The target is a glyoxalase/fosfomycin resistance/dioxygenase domain-containing protein.

Target sequence: MNPALPARLPFMTTQAPTLTGISTVAIAVSDQDATKRLFEELGFETRFDGDVDVDFRWIGMAPPGGGTTLSVIATTDALPTGIDTGIRFITPDARAAHARLVDLGLRVGDLLDWPTAPLMFEFWDLDGNTMYVAEAE

Starting nanobody, numbered sequentially along its chain: QLQLVESGGGLVQAGGSLRLSCTASGSTYAMGWFRQGPGKEREFVAYIILKDGSTYYADSVKGRFTISRDNAKNTLYLQMNSLKSEDTAVYYCAALFPHGFGLKQVWGKGTRVTVSS

A model of the two together, with the target as the first chain:
């Protein structure tokens, strides 16, 4: 009597990546409440806003249904403002986003509008941190 | 500061040819040509991506215009053949260059092309 075992497919061949995502990116600001209000105007929701330690308030914000948060941290000597953060936001409508940021009184760069390239631009937050916006589906 | 120096504009008869040149003072991601005809908005003509040499053309110029680049000279060319009166415009060289974590654009002063009948 030879019971045949069902054939098993071997492992699918790829291992899970060691890092599986970016949970947060941080910016340093001088007025955490003012920056919180700015990003609320841009459609972000607060995911966390609390004191982690004496004199250390942590604000985490993301759009509805978003995964990666923006962490809004008070500036210190080790966490300066006015840097080029490299953070690039996604929008479904770069022209509308550009107009909205101008209407909020921020410094906003020129909209780059070359055919077949994604629309993109840069802007500066309330503390002069440089950030980026690109149009995506 | 990236600067663009243009040349090659002029008066040419319909059906004729003209070659525009644009020299960039530094590294670019992409270079191209835009034009603005009398009473019209500025419109795209052609551009080239430095990294892989990919080219893109407006439908109105495909088959008549050829964009190319001499990497050693940092010079962009626009060969314009079979010119028509509707090609009359100021032609602007433009470039995209890296700035911080994004791209920034710069424009040349423009060179006038007039196509006479």
């Amino acid at each position: 009597m030879n019971p045949a075992l069902p054939a098993r497919l071997p492992f699918m061949t790829t291992q899970a990546p060691t890092l599986t995502g970016i949970s947060t990116v941080a910016i340093a600001v001088s007025d955490q409440d003012a920056t919180k209000r700015l990003f609320e105007e841009l459609g972000f929701e607060t995911r966390f806003d609390g004191d982690v330690d004496v004199d250390f308030r942590w604000i985490g914000m993301a759009p509805p249904g978003g995964g990666t948060t923006l962490s809004v941290i008070a500036t210190t000597d080790a966490l300066p403002t006015g840097i080029d953060t490299g953070i690039r936001f996604i929008t479904p409508d770069a022209r509308a986003a550009h107009a909205r940021l101008v209407d909020l009184g921020l410094r906003v760069g020129d909209l780059l509008d070359w055919p077949t390239a994604p629309l993109m631009f840069e802007f500066w937050d309330l503390d002069g941190n440089t950030m980026y916006v690109a149009e995506a589906e | 500061q990236l600067q663009l120096v243009e040349s090659g504009g002029g008066l040419v008869q319909a059906g004729g040819s003209l070659r525009l040149s644009c020299t960039a003072s530094g590294s670019t991601y992409a270079m191209g040509w835009f034009r603005q005809g009398p009473g019209k908005e500025r419109e795209f003509v052609a551009y080239i991506i430095l990294k892989d040499g990919s080219t893109y053309y407006a439908d109105s110029v495909k088959g008549r215009f050829t964009i190319s680049r001499d990497n050693a000279k940092n010079t962009l060319y626009l060969q314009m053949n079979s010119l028509k009166s509707e090609d009359t415009a100021v032609y602007y060289c433009a470039a995209l260059f890296p700035h911080g974590f994004g791209l920034k654009q710069v424009w040349g002063k423009g060179t006038r092309v007039t196509v006479s009948s």

All structures and binding effects described here are computed predictions, and none has been measured.

## Round 1: Position 47

What does Y47I, at the start of the binder's CDR2, do to predicted affinity?

Result: It rises, and this design becomes the template. Tyrosine lies against target W114 and P115, hydrogen bonding to the P115 backbone and to T116. Isoleucine keeps the packing but gives up both bonds, suggesting that a compact hydrophobic side chain is enough here. Hydrogen bonds can add little when they merely replace bonds to water.

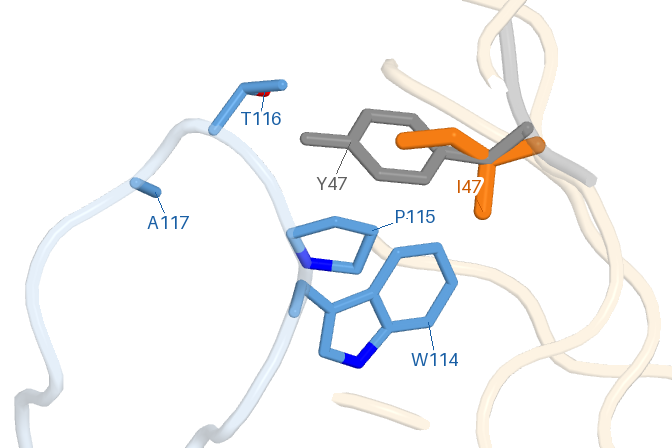
Y47I beside target W114, P115 and T116, with the old side chain gray, the new one orange and target residues blue. These views use one predicted model apiece and draw its polar contacts as dashes; the discussion ignores those that don't recur across predictions.

## Round 2: Positions 30 and 47

What happens when A30L in CDR1 is paired with I47Y?

Result: Predicted affinity falls, so the template stays. Leucine rests against target W114, which alanine only grazes, and tyrosine recovers its bonds to target P115 and T116. Given round 1, the returning tyrosine is the likelier cause.

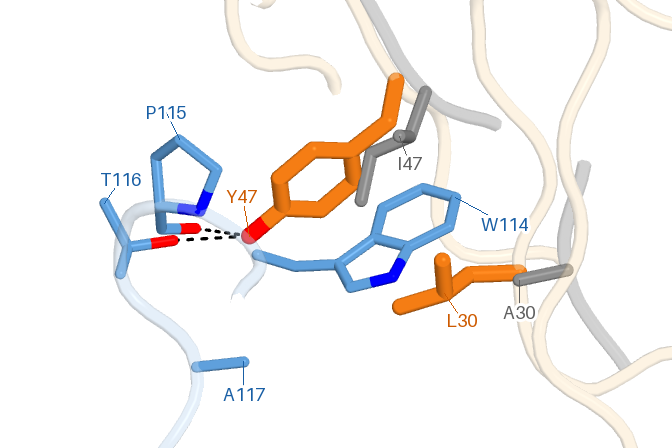
A30L and I47Y near target W114, P115 and T116.

## Round 3: Position 102

How does G102V, in CDR3, compare with the template?

Result: It is expected to reduce affinity greatly and is dropped. Glycine just brushes target R88 and Y132, whereas valine presses against Y132. Binder Q105 gains a hydrogen bond to the target L111 backbone, but binder F101 loses its backbone bond to Y132. A side chain here may disturb the loop's fit.

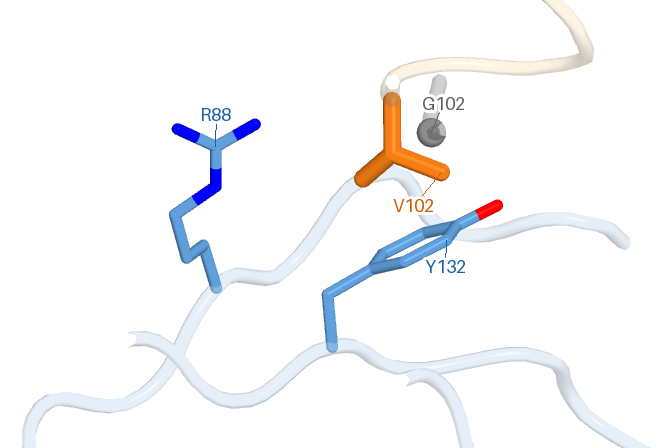
G102V with target R88 and Y132.

## Round 4: Positions 94 and 95

What follows from A94L and A95L at the base of CDR3?

Result: Predicted affinity falls sharply, and both alanines stay. Binder A94 sits against target W114, while A95 touches it lightly. The variant has no reliably modelled binding position. The leucines may crowd the tryptophan, though neither is tested alone.

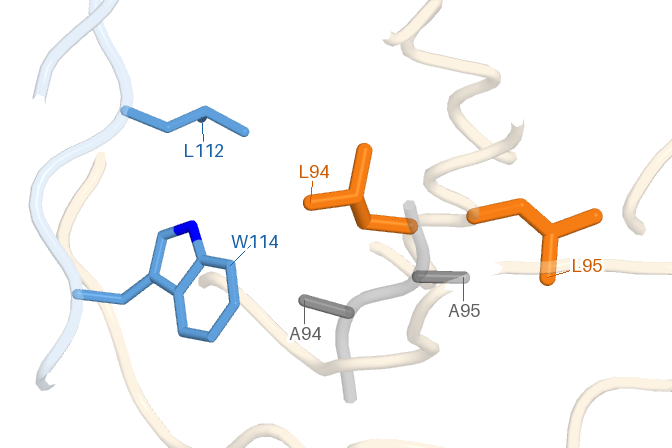
A94L and A95L near target L112 and W114.

## Round 5: Positions 32, 47, 101 and 104

How does the binder fare with G32Y, I47W, F101V and K104H together?

Result: The set is expected to reduce affinity greatly and is discarded. In the template, G32 grazes target W114, I47 meets W114 and P115, and K104 forms a salt bridge with target E122. Binder F101 lies against target D84, G86 and Y132, with backbone bonds to D84, R88 and Y132. The variant cannot be placed with confidence, and no single change can be blamed.

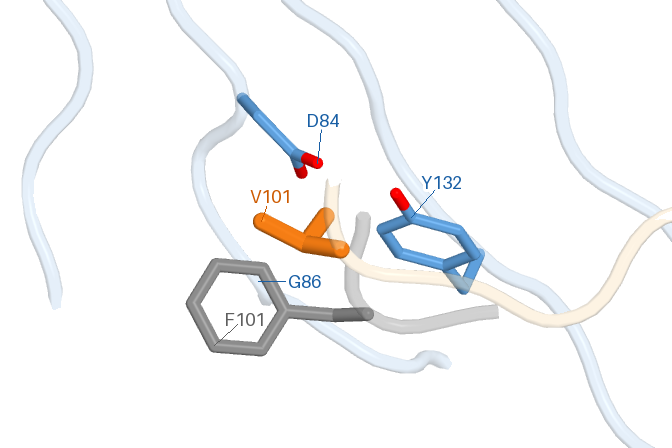
F101V, laid onto the earlier design's pose, with target D84, G86 and Y132.

## Round 6: Positions 47 and 97 to 99

What is the effect of I47Y with the CDR3 changes F97Y, P98S and H99R?

Result: Predicted affinity is about unchanged, and the template is retained. Binder positions 97 and 98 make no lasting target contact before or after, and 99 loses a faint touch on target Y132. Binder Y47 regains its two hydrogen bonds, while F101 loses its backbone bond to Y132. These contacts do not explain why tyrosine's cost in round 1 is not apparent here.

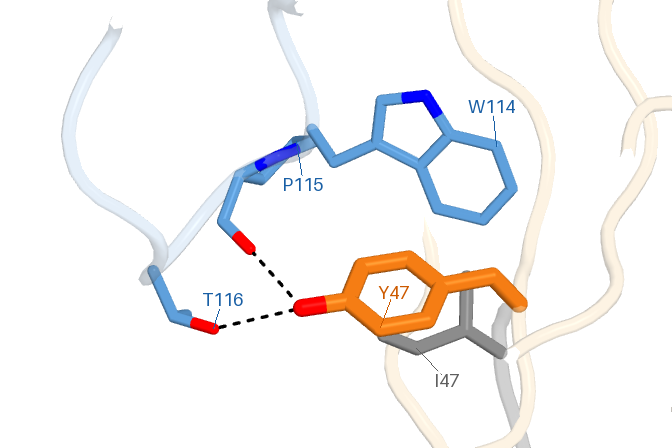
I47Y beside target W114, P115 and T116.

## Round 7: Positions 95, 100, 101 and 103

What do A95F, G100K, F101H and L103M do as a group?

Result: Predicted affinity falls steeply, and none is kept. In the template, A95 skims target W114, G100 skims D84 and Y132, and L103 skims L112, while F101 both packs and bonds around target D84 and Y132. No dependable pose emerges for the variant. Added bulk at 95 or lost flexibility at 100 could distort CDR3, but the effects cannot be separated.

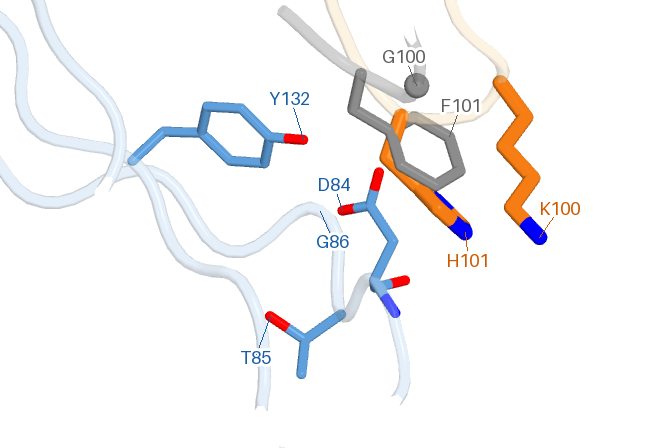
F101H and G100K near target D84, G86 and Y132.

## Round 8: Positions 47 and 50

Where does predicted affinity go with I47Y and the CDR2 change L50T?

Result: It falls, leaving the template as it is. Neither leucine nor threonine at 50 holds a contact with the target. Tyrosine again adds bonds to target P115 and T116, and the outcome is consistent with the preference for isoleucine in round 1.

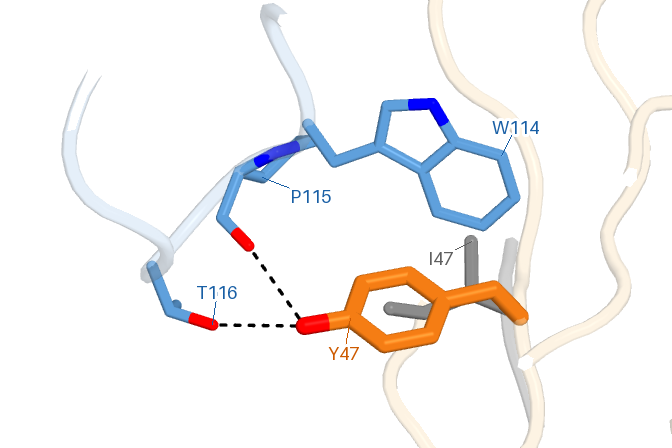
I47Y with target W114, P115 and T116.

## Round 9: Position 102

What does G102F do in CDR3?

Result: It is expected to reduce affinity, so glycine stays. The ring reaches target M120, F121, E122 and Y132, well beyond glycine's light contacts. As with valine, binder Q105 gains a bond to target L111 while binder F101 loses its backbone bond to target Y132. Both replacements suggest that glycine permits a loop shape worth more than the added packing.

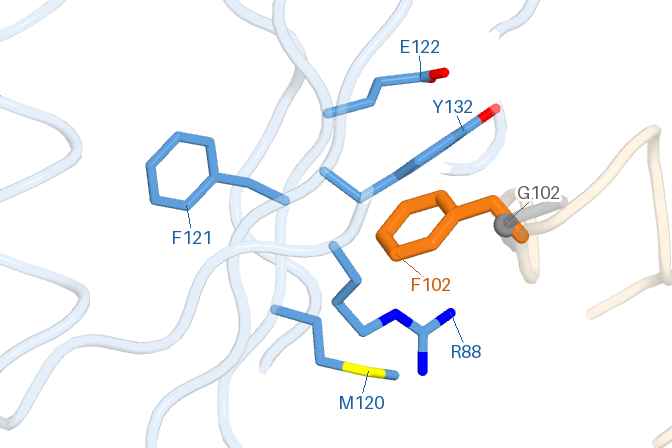
G102F among target R88, M120, F121, E122 and Y132.

## Round 10: Positions 31, 96, 104 and 105

How does the template respond to M31K, L96W, K104W and Q105W?

Result: Predicted affinity falls sharply, and the set is dropped. In the template, L96 rests on target W114 and M31 grazes it, K104 pairs with target E122, and Q105 meets target L112 and hydrogen bonds to W114. The variant's placement is uncertain. Three tryptophans may be too bulky, and the charge at 104 is also gone.

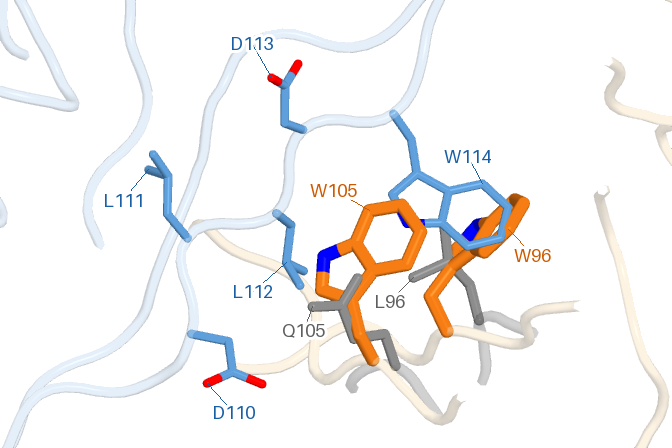
L96W and Q105W, laid onto the earlier design's pose, near target D110 through W114.

## Round 11: Position 104

What happens with the CDR3 change K104L alone?

Result: It is expected to reduce affinity greatly and is not kept. Leucine cannot replace lysine's salt bridge with target E122, and no convincing bound arrangement is found. Because this change stands alone, it suggests that a positive charge here matters.

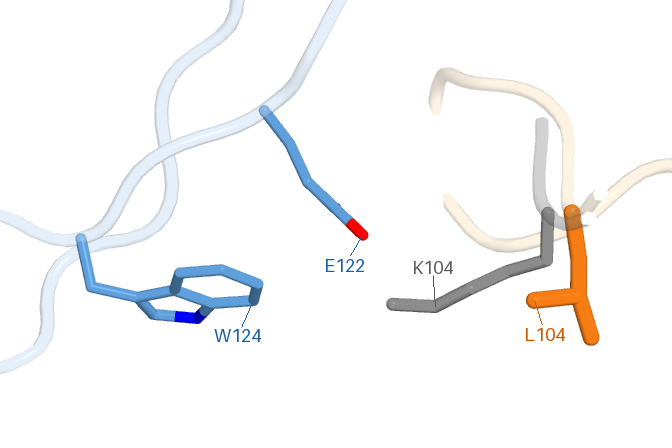
K104L beside target E122 and W124.

## Round 12: Positions 30 and 104

What comes of combining A30L with K104R?

Result: Predicted affinity rises greatly, and both changes join I47 in the template. Leucine turns alanine's faint touch on target W114 into packing. Arginine preserves the salt bridge with target E122, despite lying near the like charge of target R107. Its broad guanidinium group may suit the glutamate, but the pair shares the credit.

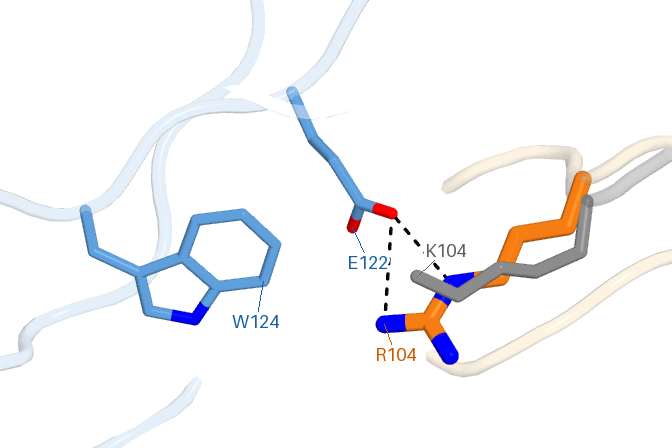
K104R beside target E122 and W124.

## Round 13: Positions 30, 47, 101 and 103

How do L30Y, I47L, F101N and L103M fare together?

Result: They are expected to enhance affinity, and all enter the template. Binder Y30 still covers target W114 and adds a hydrogen bond to T116. Binder L47 keeps the contact with target P115 but leaves W114. Binder N101 retains phenylalanine's packing partners and backbone bonds, adding a side-chain bond to target D84. Binder M103 settles against target M120, which leucine only brushes. Any of these may contribute.

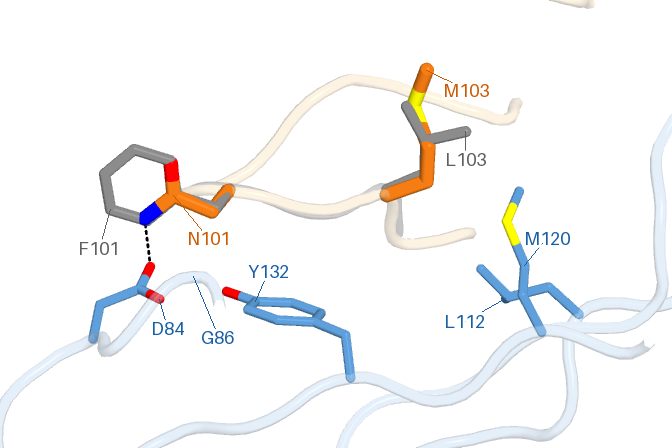
F101N and L103M with target D84, G86, L112, M120 and Y132.

## Round 14: Positions 47 and 103

What is the effect of L47Y with M103L?

Result: Predicted affinity falls, so L47 and M103 remain. Tyrosine reaches target W114 and bonds to P115 and T116, but binder Y30 loses its own bond to T116, suggesting that the tyrosines compete. Leucine at 103 only skims target L112 and M120, giving up methionine's packing. Binder Q105 gains a contact with target D110, apparently too little to compensate.

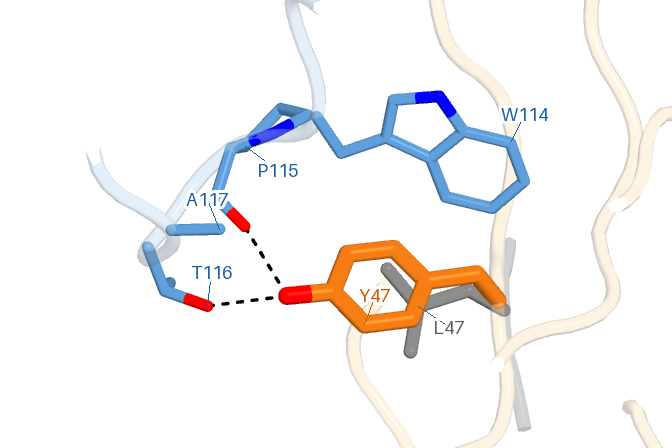
L47Y near target W114, P115 and T116.

## Round 15: Positions 49 and 96

What do I49G in CDR2 and L96F in CDR3 do?

Result: The pair is expected to reduce affinity greatly and is set aside. In the template, I49 lightly touches target T116, and L96 nestles against target L112 and W114. The variant yields no trustworthy pose. A rigid ring may not fit at 96, or glycine may loosen CDR2.

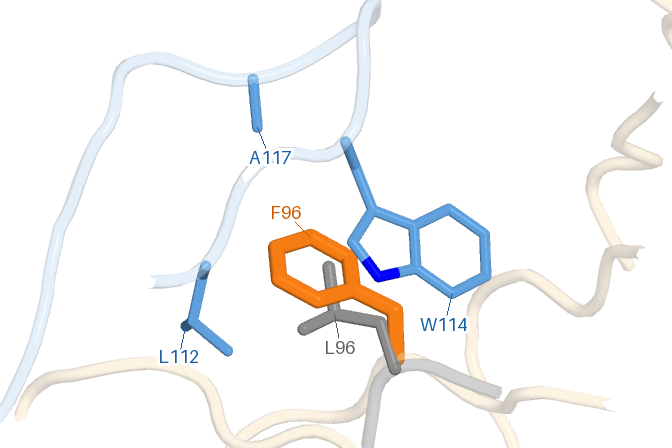
L96F with target L112, W114 and A117.

## Round 16: Positions 30 and 104

How does a design with Y30A and R104K compare?

Result: Predicted affinity falls steeply, and the template stands. Alanine hardly reaches target W114 and cannot make tyrosine's bond to T116. Lysine only grazes target E122, without the salt bridge, and binder M103 loses its packing on target M120. Two separate patches lose contacts, so both changes plausibly matter.

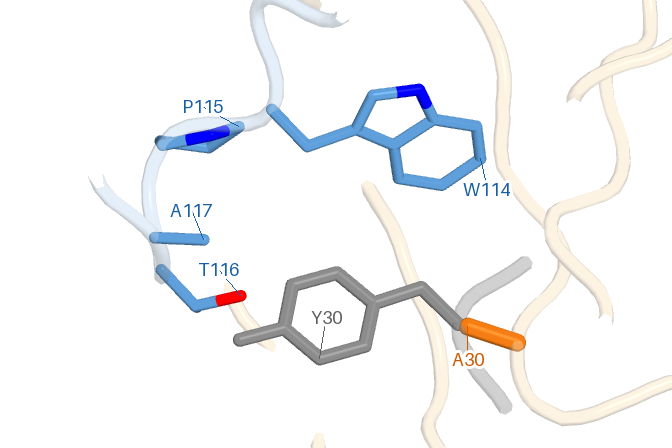
Y30A beside target W114, P115 and T116.

## Round 17: Positions 47 and 104

What happens when L47Y accompanies R104K?

Result: The changes are expected to reduce affinity greatly, and neither is kept. Binder Y47 makes its usual contacts with target W114, P115 and T116, while binder Y30 loses its T116 bond. Lysine holds no lasting target contact, and binder M103 loses its packing on target M120. The larger fall than in round 14 points toward arginine's importance, although R104K is never tested alone.

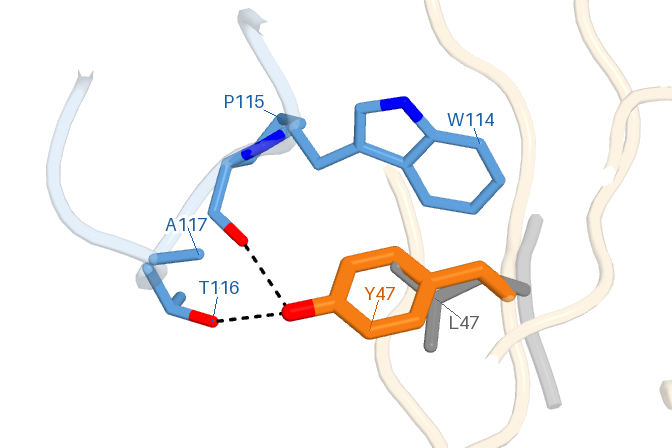
L47Y with target W114, P115 and T116.

## What the target wants

The best design is the template from round 13. It carries A30Y, Y47L, F101N, L103M and K104R relative to the start, and its predicted affinity is far higher, with a confidently modelled interface.

Final sequence: QLQLVESGGGLVQAGGSLRLSCTASGSTYYMGWFRQGPGKEREFVALIILKDGSTYYADSVKGRFTISRDNAKNTLYLQMNSLKSEDTAVYYCAALFPHGNGMRQVWGKGTRVTVSS

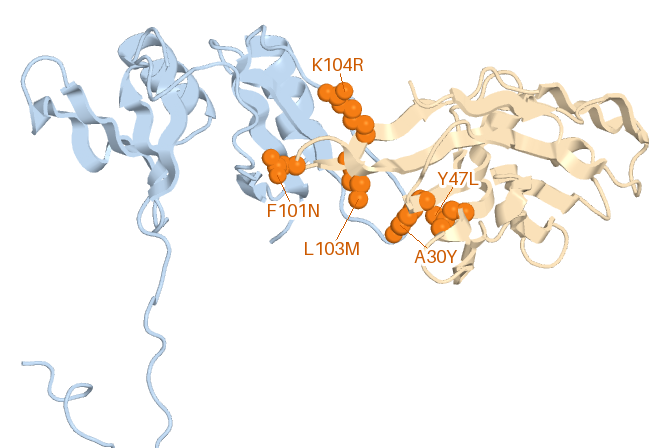
The whole final complex, with the target pale blue, the binder pale orange and side chains that differ from the start as orange spheres.

The predictions favor a close hydrophobic fit around the target loop from L112 to T116. Binder Y30, F34, A94 and L96 surround target W114, while binder F44 and L47 meet P115 and binder Y56 meets T116. Hydrogen bonds from binder Y30 to T116 and from binder Q105 to W114 complete this patch. The preferred designs have a large side chain at 30 and an aliphatic one at 47.

Along CDR3, the predictions favor a positive charge at 104 facing target E122, with arginine in the best designs. They also favor glycine at 102 and intact backbone bonds from 101 to target D84, R88 and Y132. Asparagine at 101 and methionine at 103, against target M120, fit well, though their support comes from combined changes.

The predictions argue against tyrosine at 47, a bulky residue at 102 and loss of charge at 104, and less directly against added bulk at 94 to 96. Extra contacts alone do not ensure higher predicted affinity, especially when they cost a neighbor its hydrogen bond.